The target in this talk was a bacterial protein containing a dinitrogenase iron-molybdenum cofactor biosynthesis domain. The binder was a nanobody, a single antibody domain that grips mainly through three loops, CDR1, CDR2 and CDR3. Both are numbered straight along the chains shown.

Target sequence: MKIVIISKAEYVAPRFDLATEVTIYSVISGRTKGEPRTVLLPGPSGDDLCGLILKEDANMIVCGGIEEEHYQYLVWKKIKVVDRVIGKTADVLSLALAGNLQAGAIVRGEVDGGSEK

Starting binder sequence: QVQLVESGGGLVQTGDSLRLSCAASGRIDSRYWMGWFRQAPGKERELVAAIRWGAGLTYYADFAKGRFTISRDNAKNMLYLRMSSLKPEDTAVYYCAASGKRGPPKKISIYAYWGQGTQVTVSS

Predicted structure:
Amino acid sequence: MKIVIISKAEYVAPRFDLATEVTIYSVISGRTKGEPRTVLLPGPSGDDLCGLILKEDANMIVCGGIEEEHYQYLVWKKIKVVDRVIGKTADVLSLALAGNLQAGAIVRGEVDGGSEK
Amino acid sequence: QVQLVESGGGLVQTGDSLRLSCAASGRIDSRYWMGWFRQAPGKERELVAAIRWGAGLTYYADFAKGRFTISRDNAKNMLYLRMSSLKPEDTAVYYCAASGKRGPPKKISIYAYWGQGTQVTVSS
Repeated sequence: MKIVIISKAEYVAPRFDLATEVTIYSVISGRTKGEPRTVLLPGPSGDDLCGLILKEDANMIVCGGIEEEHYQYLVWKKIKVVDRVIGKTADVLSLALAGNLQAGAIVRGEVDGGSEK
Repeated sequence: QVQLVESGGGLVQTGDSLRLSCAASGRIDSRYWMGWFRQAPGKERELVAAIRWGAGLTYYADFAKGRFTISRDNAKNMLYLRMSSLKPEDTAVYYCAASGKRGPPKKISIYAYWGQGTQVTVSS
């Protein structure tokens, strides 16, 4: 299983179409396998990003804002899209591995971990 | 403006393969779709396959998946459709189309430019 987080440094990138970086996680039995791989694009392009996601055989992507055209294309290709996510990639990944990451999530990590409760 | 001319249609037998070509004149925006549509008598025109001109992202109708392959050659301004395992149900006029704006590839209203069509007939 492969999870791709559309990233900007340690955070989920705010805009899919402006992102130039992805972080790719190989997941086996609910845990990451090996080190994550970071891929840089030469410039922002939602179309090229979709192409990269397909080339990497992603099962799921996590991103911030995404245009309807790109969202629908990825869903048509059977890729799960968890969009409108805000937070650090590490915290977001942990929720995704646990099956607890939902579209629209604002993930505040350990600093704000008690606020929902 | 874009002008489109299809070729490669004809009469074939069930199980045969056929390659359609579409020559485009004029500039096609890299962010737009080019596609193949088909229309059988008495039926509505339906998308067969589309390709994002620059990035090469593809979209296939369910009936085309695994049997048809869309491709393009940006340098020659050519669009292709390789059809294999043809069935009598594939009998139709096939049209080359180019979008004039961004949008979902199966939405016919984004396609501003159309060829005259080429007949494909698959006999049993």

The site lay mostly on target helices. D47, C50 and G51 formed one stretch, and E68, E69, Q72, Y73, W76 and K77 another, with K78 in a loop beside them. So the surface offered acids at D47, E68 and E69, and aromatic rings at Y73 and W76.

In the starting pose, binder W33 in CDR1 lay against target Y73. In CDR2, R52 formed salt bridges with D47 and E69, A55 sat against D47, and L57 touched D47, C50 and Y73. T58 used its backbone to hydrogen-bond Y73 and K77, while Y59 and framework K65 covered W76. In CDR3, R102 formed salt bridges with E67 and E69, and the backbone of G103 hydrogen-bonded E69.

Structures and effects alike were computed, not measured: a model predicted each complex, and each design was judged by comparing its predicted interface with that of the current lead.

## R52K and P104V

The first design put R52K in CDR2 and P104V in CDR3. For this pair, the model expected binding to rise, and by a large margin.

K52 kept the salt bridges to target D47 and E69, so the contacts gave no reason to prefer lysine. At 104, proline had made no steady contact, while valine rested against Q72. That added contact may have helped, but the two mutations were not separated. Both entered the current lead.

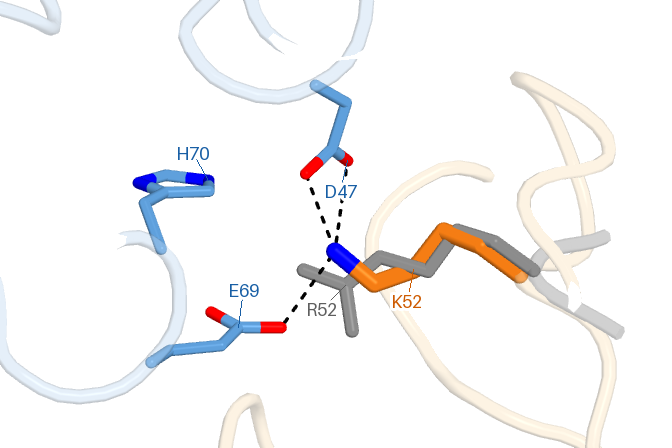
R52K in close-up, with the old side chain in gray, the new one in orange, and target residues D47, E69 and H70 in blue. The close-ups each come from a single predicted structure, whose polar contacts are dashed; only those that persist from model to model count as bonds in the text.

## R31Y, Y59G and K106F

The next design changed all three loops: R31Y in CDR1, Y59G in CDR2 and K106F in CDR3. What followed for binding was a predicted enhancement, plain in size.

Y31 only brushed target D47, much as R31 had. G59 gave up most of the tyrosine's contact with W76, and K65 let go of W76 too. F106, however, now covered W76, where K106 had held nothing steadily, and L47 and P105 joined it. An aromatic side chain plausibly suits that tryptophan better than a charged one. All three mutations were carried forward, their shares unknown.

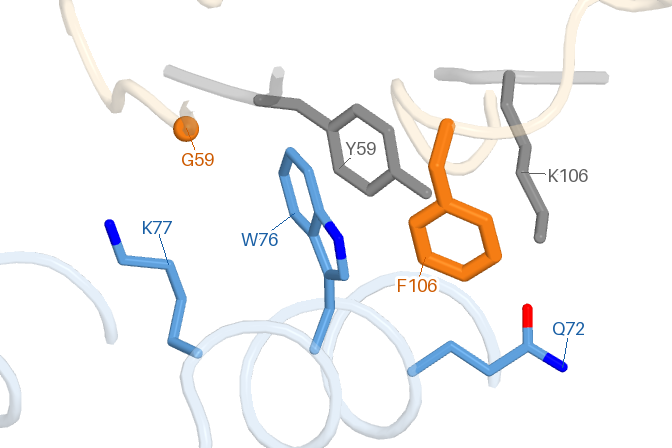
Y59G and K106F beside target residues Q72, W76 and K77.

## G59R and R102N

Here G59R put a large, charged side chain in CDR2, and R102N removed a charge from CDR3. For this variant, the predicted strength of binding shrank greatly.

The model could no longer place the binder with confidence, so the new contacts could not be read. Losing R102's positive charge near target E67 and E69 may have contributed, but the pair cannot be split. The current lead stayed as it was.

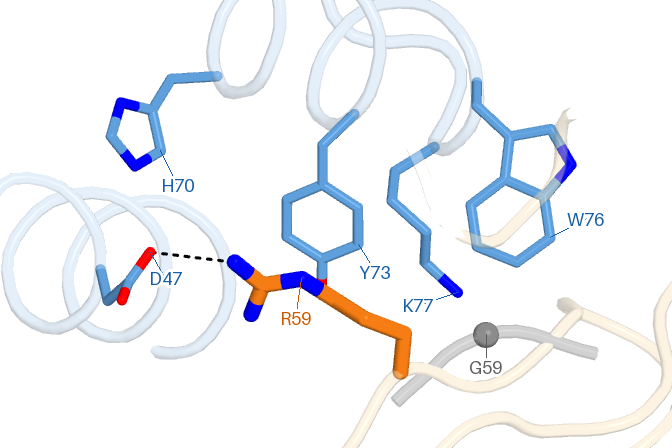
G59R in the modelled pose, with target residues D47, H70, Y73, W76 and K77.

## G59Y and F106V

This design restored the starting tyrosine at 59 and trimmed position 106 with F106V. Once both were introduced, the binder became a much weaker one, by prediction.

Y59 did regain target W76, with a hydrogen bond as well as surface contact. But V106 touched nothing steadily, L47 came away from W76, and V104 left E69. Valine is smaller than phenylalanine and has no ring, which may explain the lost cover at 106. The current lead kept G59 and F106.

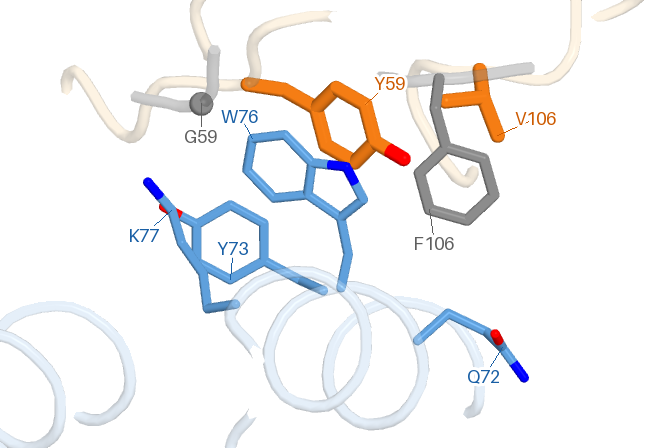
G59Y and F106V near target residues Q72, Y73, W76 and K77.

## K52R, A55S and R102P

Two mutations fell in CDR2, K52R and A55S, and one in CDR3, R102P. The model's verdict on the trio was detrimental, with plainly weaker binding predicted.

R52 kept both salt bridges, and S55 even added a hydrogen bond to target D47. P102, being uncharged, lost the salt bridges to E67 and E69, the likeliest cost among the visible changes. T58 also lost its backbone hydrogen bond to K77. None of the three was kept.

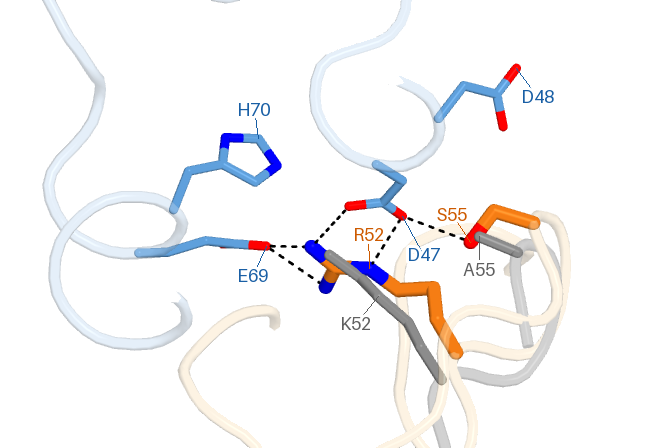
K52R and A55S facing target residues D47, D48, E69 and H70.

## G103N and P105K

Next came two neighbours in CDR3, G103N and P105K. For this design, the model expected binding to fall, by a plain margin.

P105 had rested against target Y73 and W76; K105 left both and merely grazed E68. V104 lost its hold on E69 and Q72. W33 gained a hydrogen bond to E69, and F106 reached Y73, but neither gain was enough. A charged, flexible lysine was perhaps a poor substitute beside two aromatic rings. The current lead was unchanged.

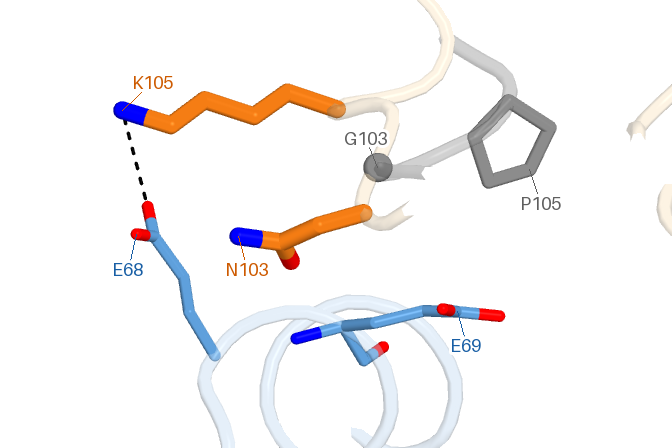
P105K and G103N by target residues E68 and E69, with the old binder laid onto the new pose.

## L57F, G103P and F106A

This design enlarged one side chain with L57F in CDR2, and altered CDR3 with G103P and F106A. What followed was a large predicted impairment.

F57 still touched target D47, C50 and Y73, and A106 still touched W76, though alanine offers far less surface than phenylalanine. Elsewhere, K52 came off D47, T58 lost its backbone hydrogen bond to Y73, and V104 left E69. Those losses fit a disturbed interface, but no single mutation could be blamed. The current lead held its place.

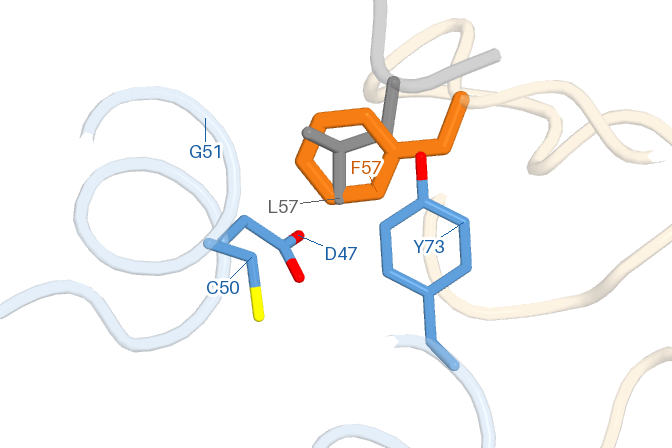
L57F against target residues D47, C50, G51 and Y73.

## V104P and P105G

Proline returned to 104 with V104P, while P105G stripped the neighbouring side chain. For this variant, the predicted strength of binding persisted, about level with the current lead.

P104 kept target Q72 but lost E69, and G105 only skimmed W76 where P105 had covered Y73 and W76. W33 moved onto W76, which may have made up for part of that. With no clear gain, neither mutation was adopted.

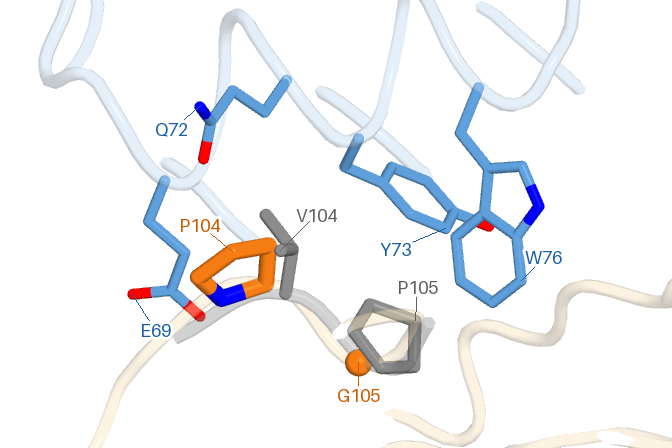
V104P and P105G around target residues E69, Q72, Y73 and W76.

## T58L and G103M

T58L placed a greasy side chain in CDR2, and G103M a long one in CDR3. With both introduced, the binder was predicted to be plainly weaker.

L58 kept both hydrogen bonds to target Y73 and K77, as it could, since they come from the backbone. W33 gained a hydrogen bond to E69, but V104 lost its contact there. Methionine's bulk may have crowded CDR3, though the contacts did not settle it. The current lead remained.

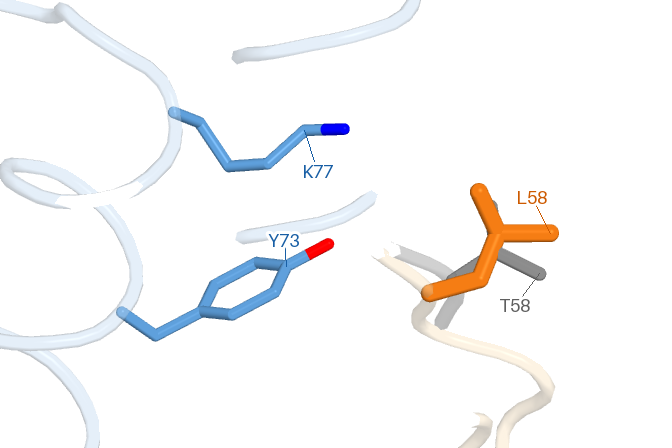
T58L beside target residues Y73 and K77.

## R102S and P105S

This design put serine at two CDR3 positions, R102S and P105S. The model judged the pair beneficial, a plain improvement in predicted binding.

On paper it lost a good deal: the salt bridges to target E67 and E69, most of P105's contact with Y73 and W76, and V104's contact with E69. In return, W33 and the backbone of G103 each hydrogen-bonded E69. Small side chains may have given those neighbours room, but the contacts only partly explain the gain. Both serines joined the current lead.

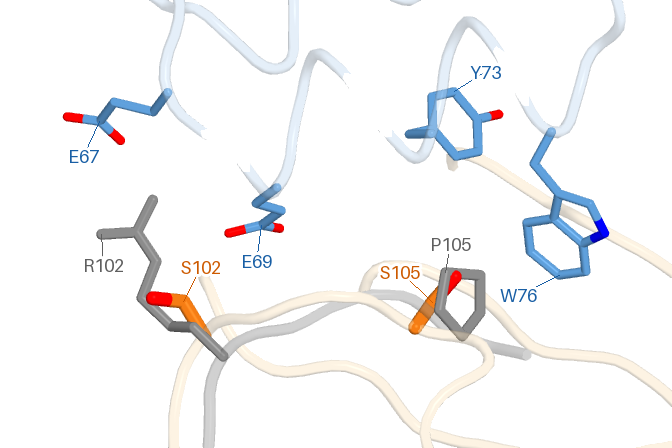
R102S and P105S near target residues E67, E69, Y73 and W76.

## G59Y and S102R

Two starting residues now came back together, through G59Y and S102R. For this design, the model expected binding to fall plainly.

Y59 again covered target W76, and R102 formed salt bridges with D47 and E69. Yet L47 left W76, F106 left Q72, and T58 lost its backbone hydrogen bond to K77. The bulkier pair may have displaced those neighbours. Position 59 stayed glycine and 102 stayed serine.

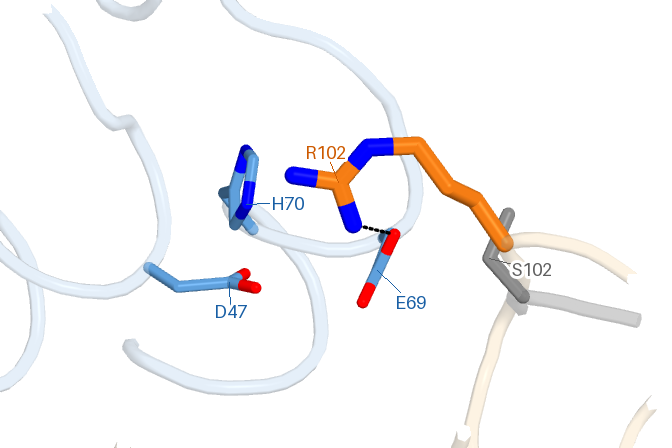
S102R with target residues D47, E69 and H70.

## G103S and V104T

These were small changes side by side in CDR3, G103S and V104T. What followed for predicted binding was a large impairment.

S103 lost the backbone hydrogen bond to target E69, and T104 kept Q72 but not E68. S102 picked up a hydrogen bond to E69, which evidently did not compensate. Threonine is more polar than valine, perhaps a drawback at 104, but the two effects were not isolated. The current lead was retained.

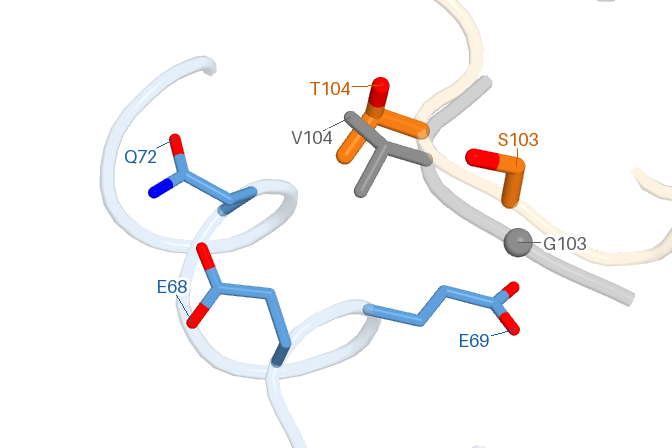
V104T and G103S facing target residues E68, E69 and Q72.

## S102D and S105N

S102D brought a negative charge into CDR3, and S105N a larger polar side chain. For this variant, the predicted strength of binding shrank greatly.

N105 made fuller contact with target W76 than S105 had. D102, however, sat close to E69, and two negative charges repel, the likeliest reason for the drop. Neither mutation was kept.

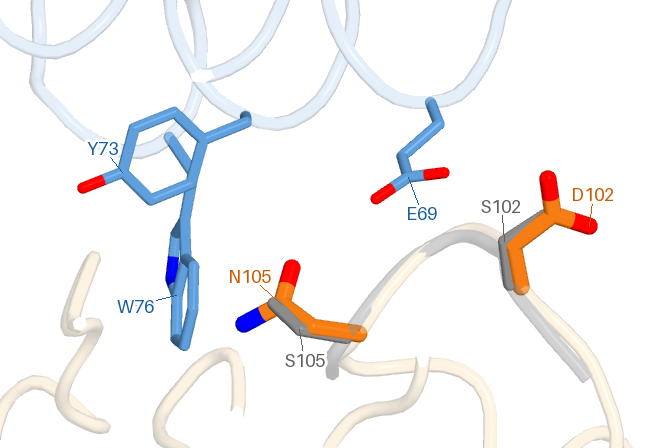
S105N and S102D by target residues E69, Y73 and W76.

## K52R and V104A

Arginine was tried again at 52 with K52R, now alongside V104A. Once they were introduced, the binder became a weaker one by prediction, and plainly so.

R52 matched K52 contact for contact, with salt bridges to target D47 and E69. A104 held Q72 but lost E68, as expected of a shorter side chain. That loss may account for the result, though a hidden cost of arginine could not be excluded. K52 and V104 stayed.

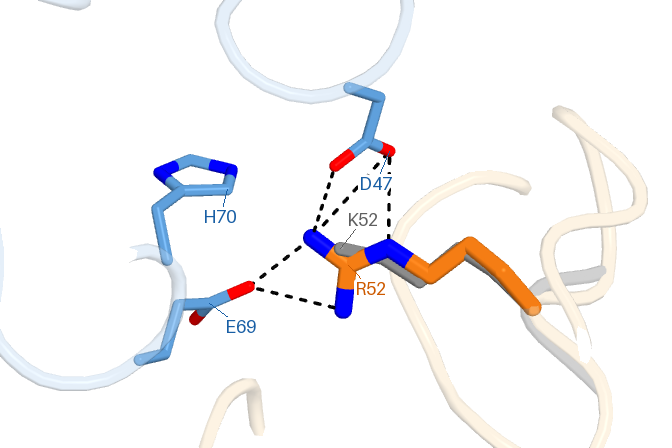
K52R at target residues D47, E69 and H70.

## G59D and G103H

The last design replaced two glycines, with G59D in CDR2 and G103H in CDR3. The model's verdict was detrimental, with a large predicted loss.

Confidence in the pose collapsed, so no contacts could be compared. Both mutations added bulk where glycine had none, which may have been too much for the fit. The current lead therefore stood as the best overall: the design that had gained R102S and P105S, on top of R52K, P104V, R31Y, Y59G and K106F. Its binding was predicted to be far better than the start's.

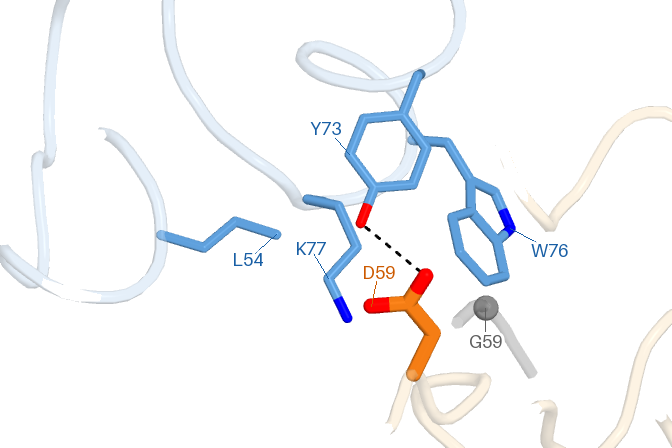
G59D with target residues L54, Y73, W76 and K77.

Final binder sequence: QVQLVESGGGLVQTGDSLRLSCAASGRIDSYYWMGWFRQAPGKERELVAAIKWGAGLTGYADFAKGRFTISRDNAKNMLYLRMSSLKPEDTAVYYCAASGKSGVSFKISIYAYWGQGTQVTVSS

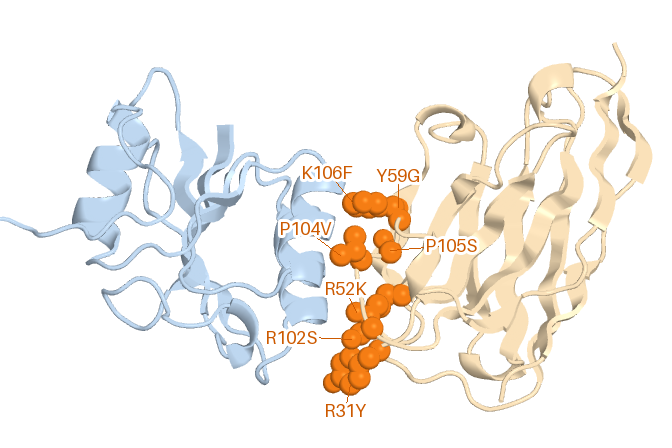
The whole final complex, with the target in pale blue, the binder in pale orange, and side chains that differ from the start as orange spheres.

## What this target wants from a binder

The predictions favored a positive charge at 52, facing target D47 and E69. Lysine was the one kept, although arginine made the same contacts and was never tested alone. Around W76 they favored an aromatic side chain at 106, with L47 beside it; both designs that shrank F106 fell far behind, each with other mutations aboard.

At 59 they favored glycine. Tyrosine, arginine and aspartate all did worse there, always in company, even when tyrosine covered W76 well. Glycine also looked best at 103, where the backbone could reach E69 and every replacement came with a loss.

Position 104 seemed to want a modest greasy side chain against Q72 and E68. Valine served, alanine and threonine came in losing pairs, and proline held level in its one return. At 102 and 105, small serines won as a pair; a negative charge at 102, near E69, is the clearest thing to avoid. L57, A55 and T58 were best left alone, though their replacements were never tested singly.

The broad lesson is that adding a contact did not reliably improve predicted binding: several designs gained one and still lost ground. Whether any of these binders truly holds the target remains to be tested.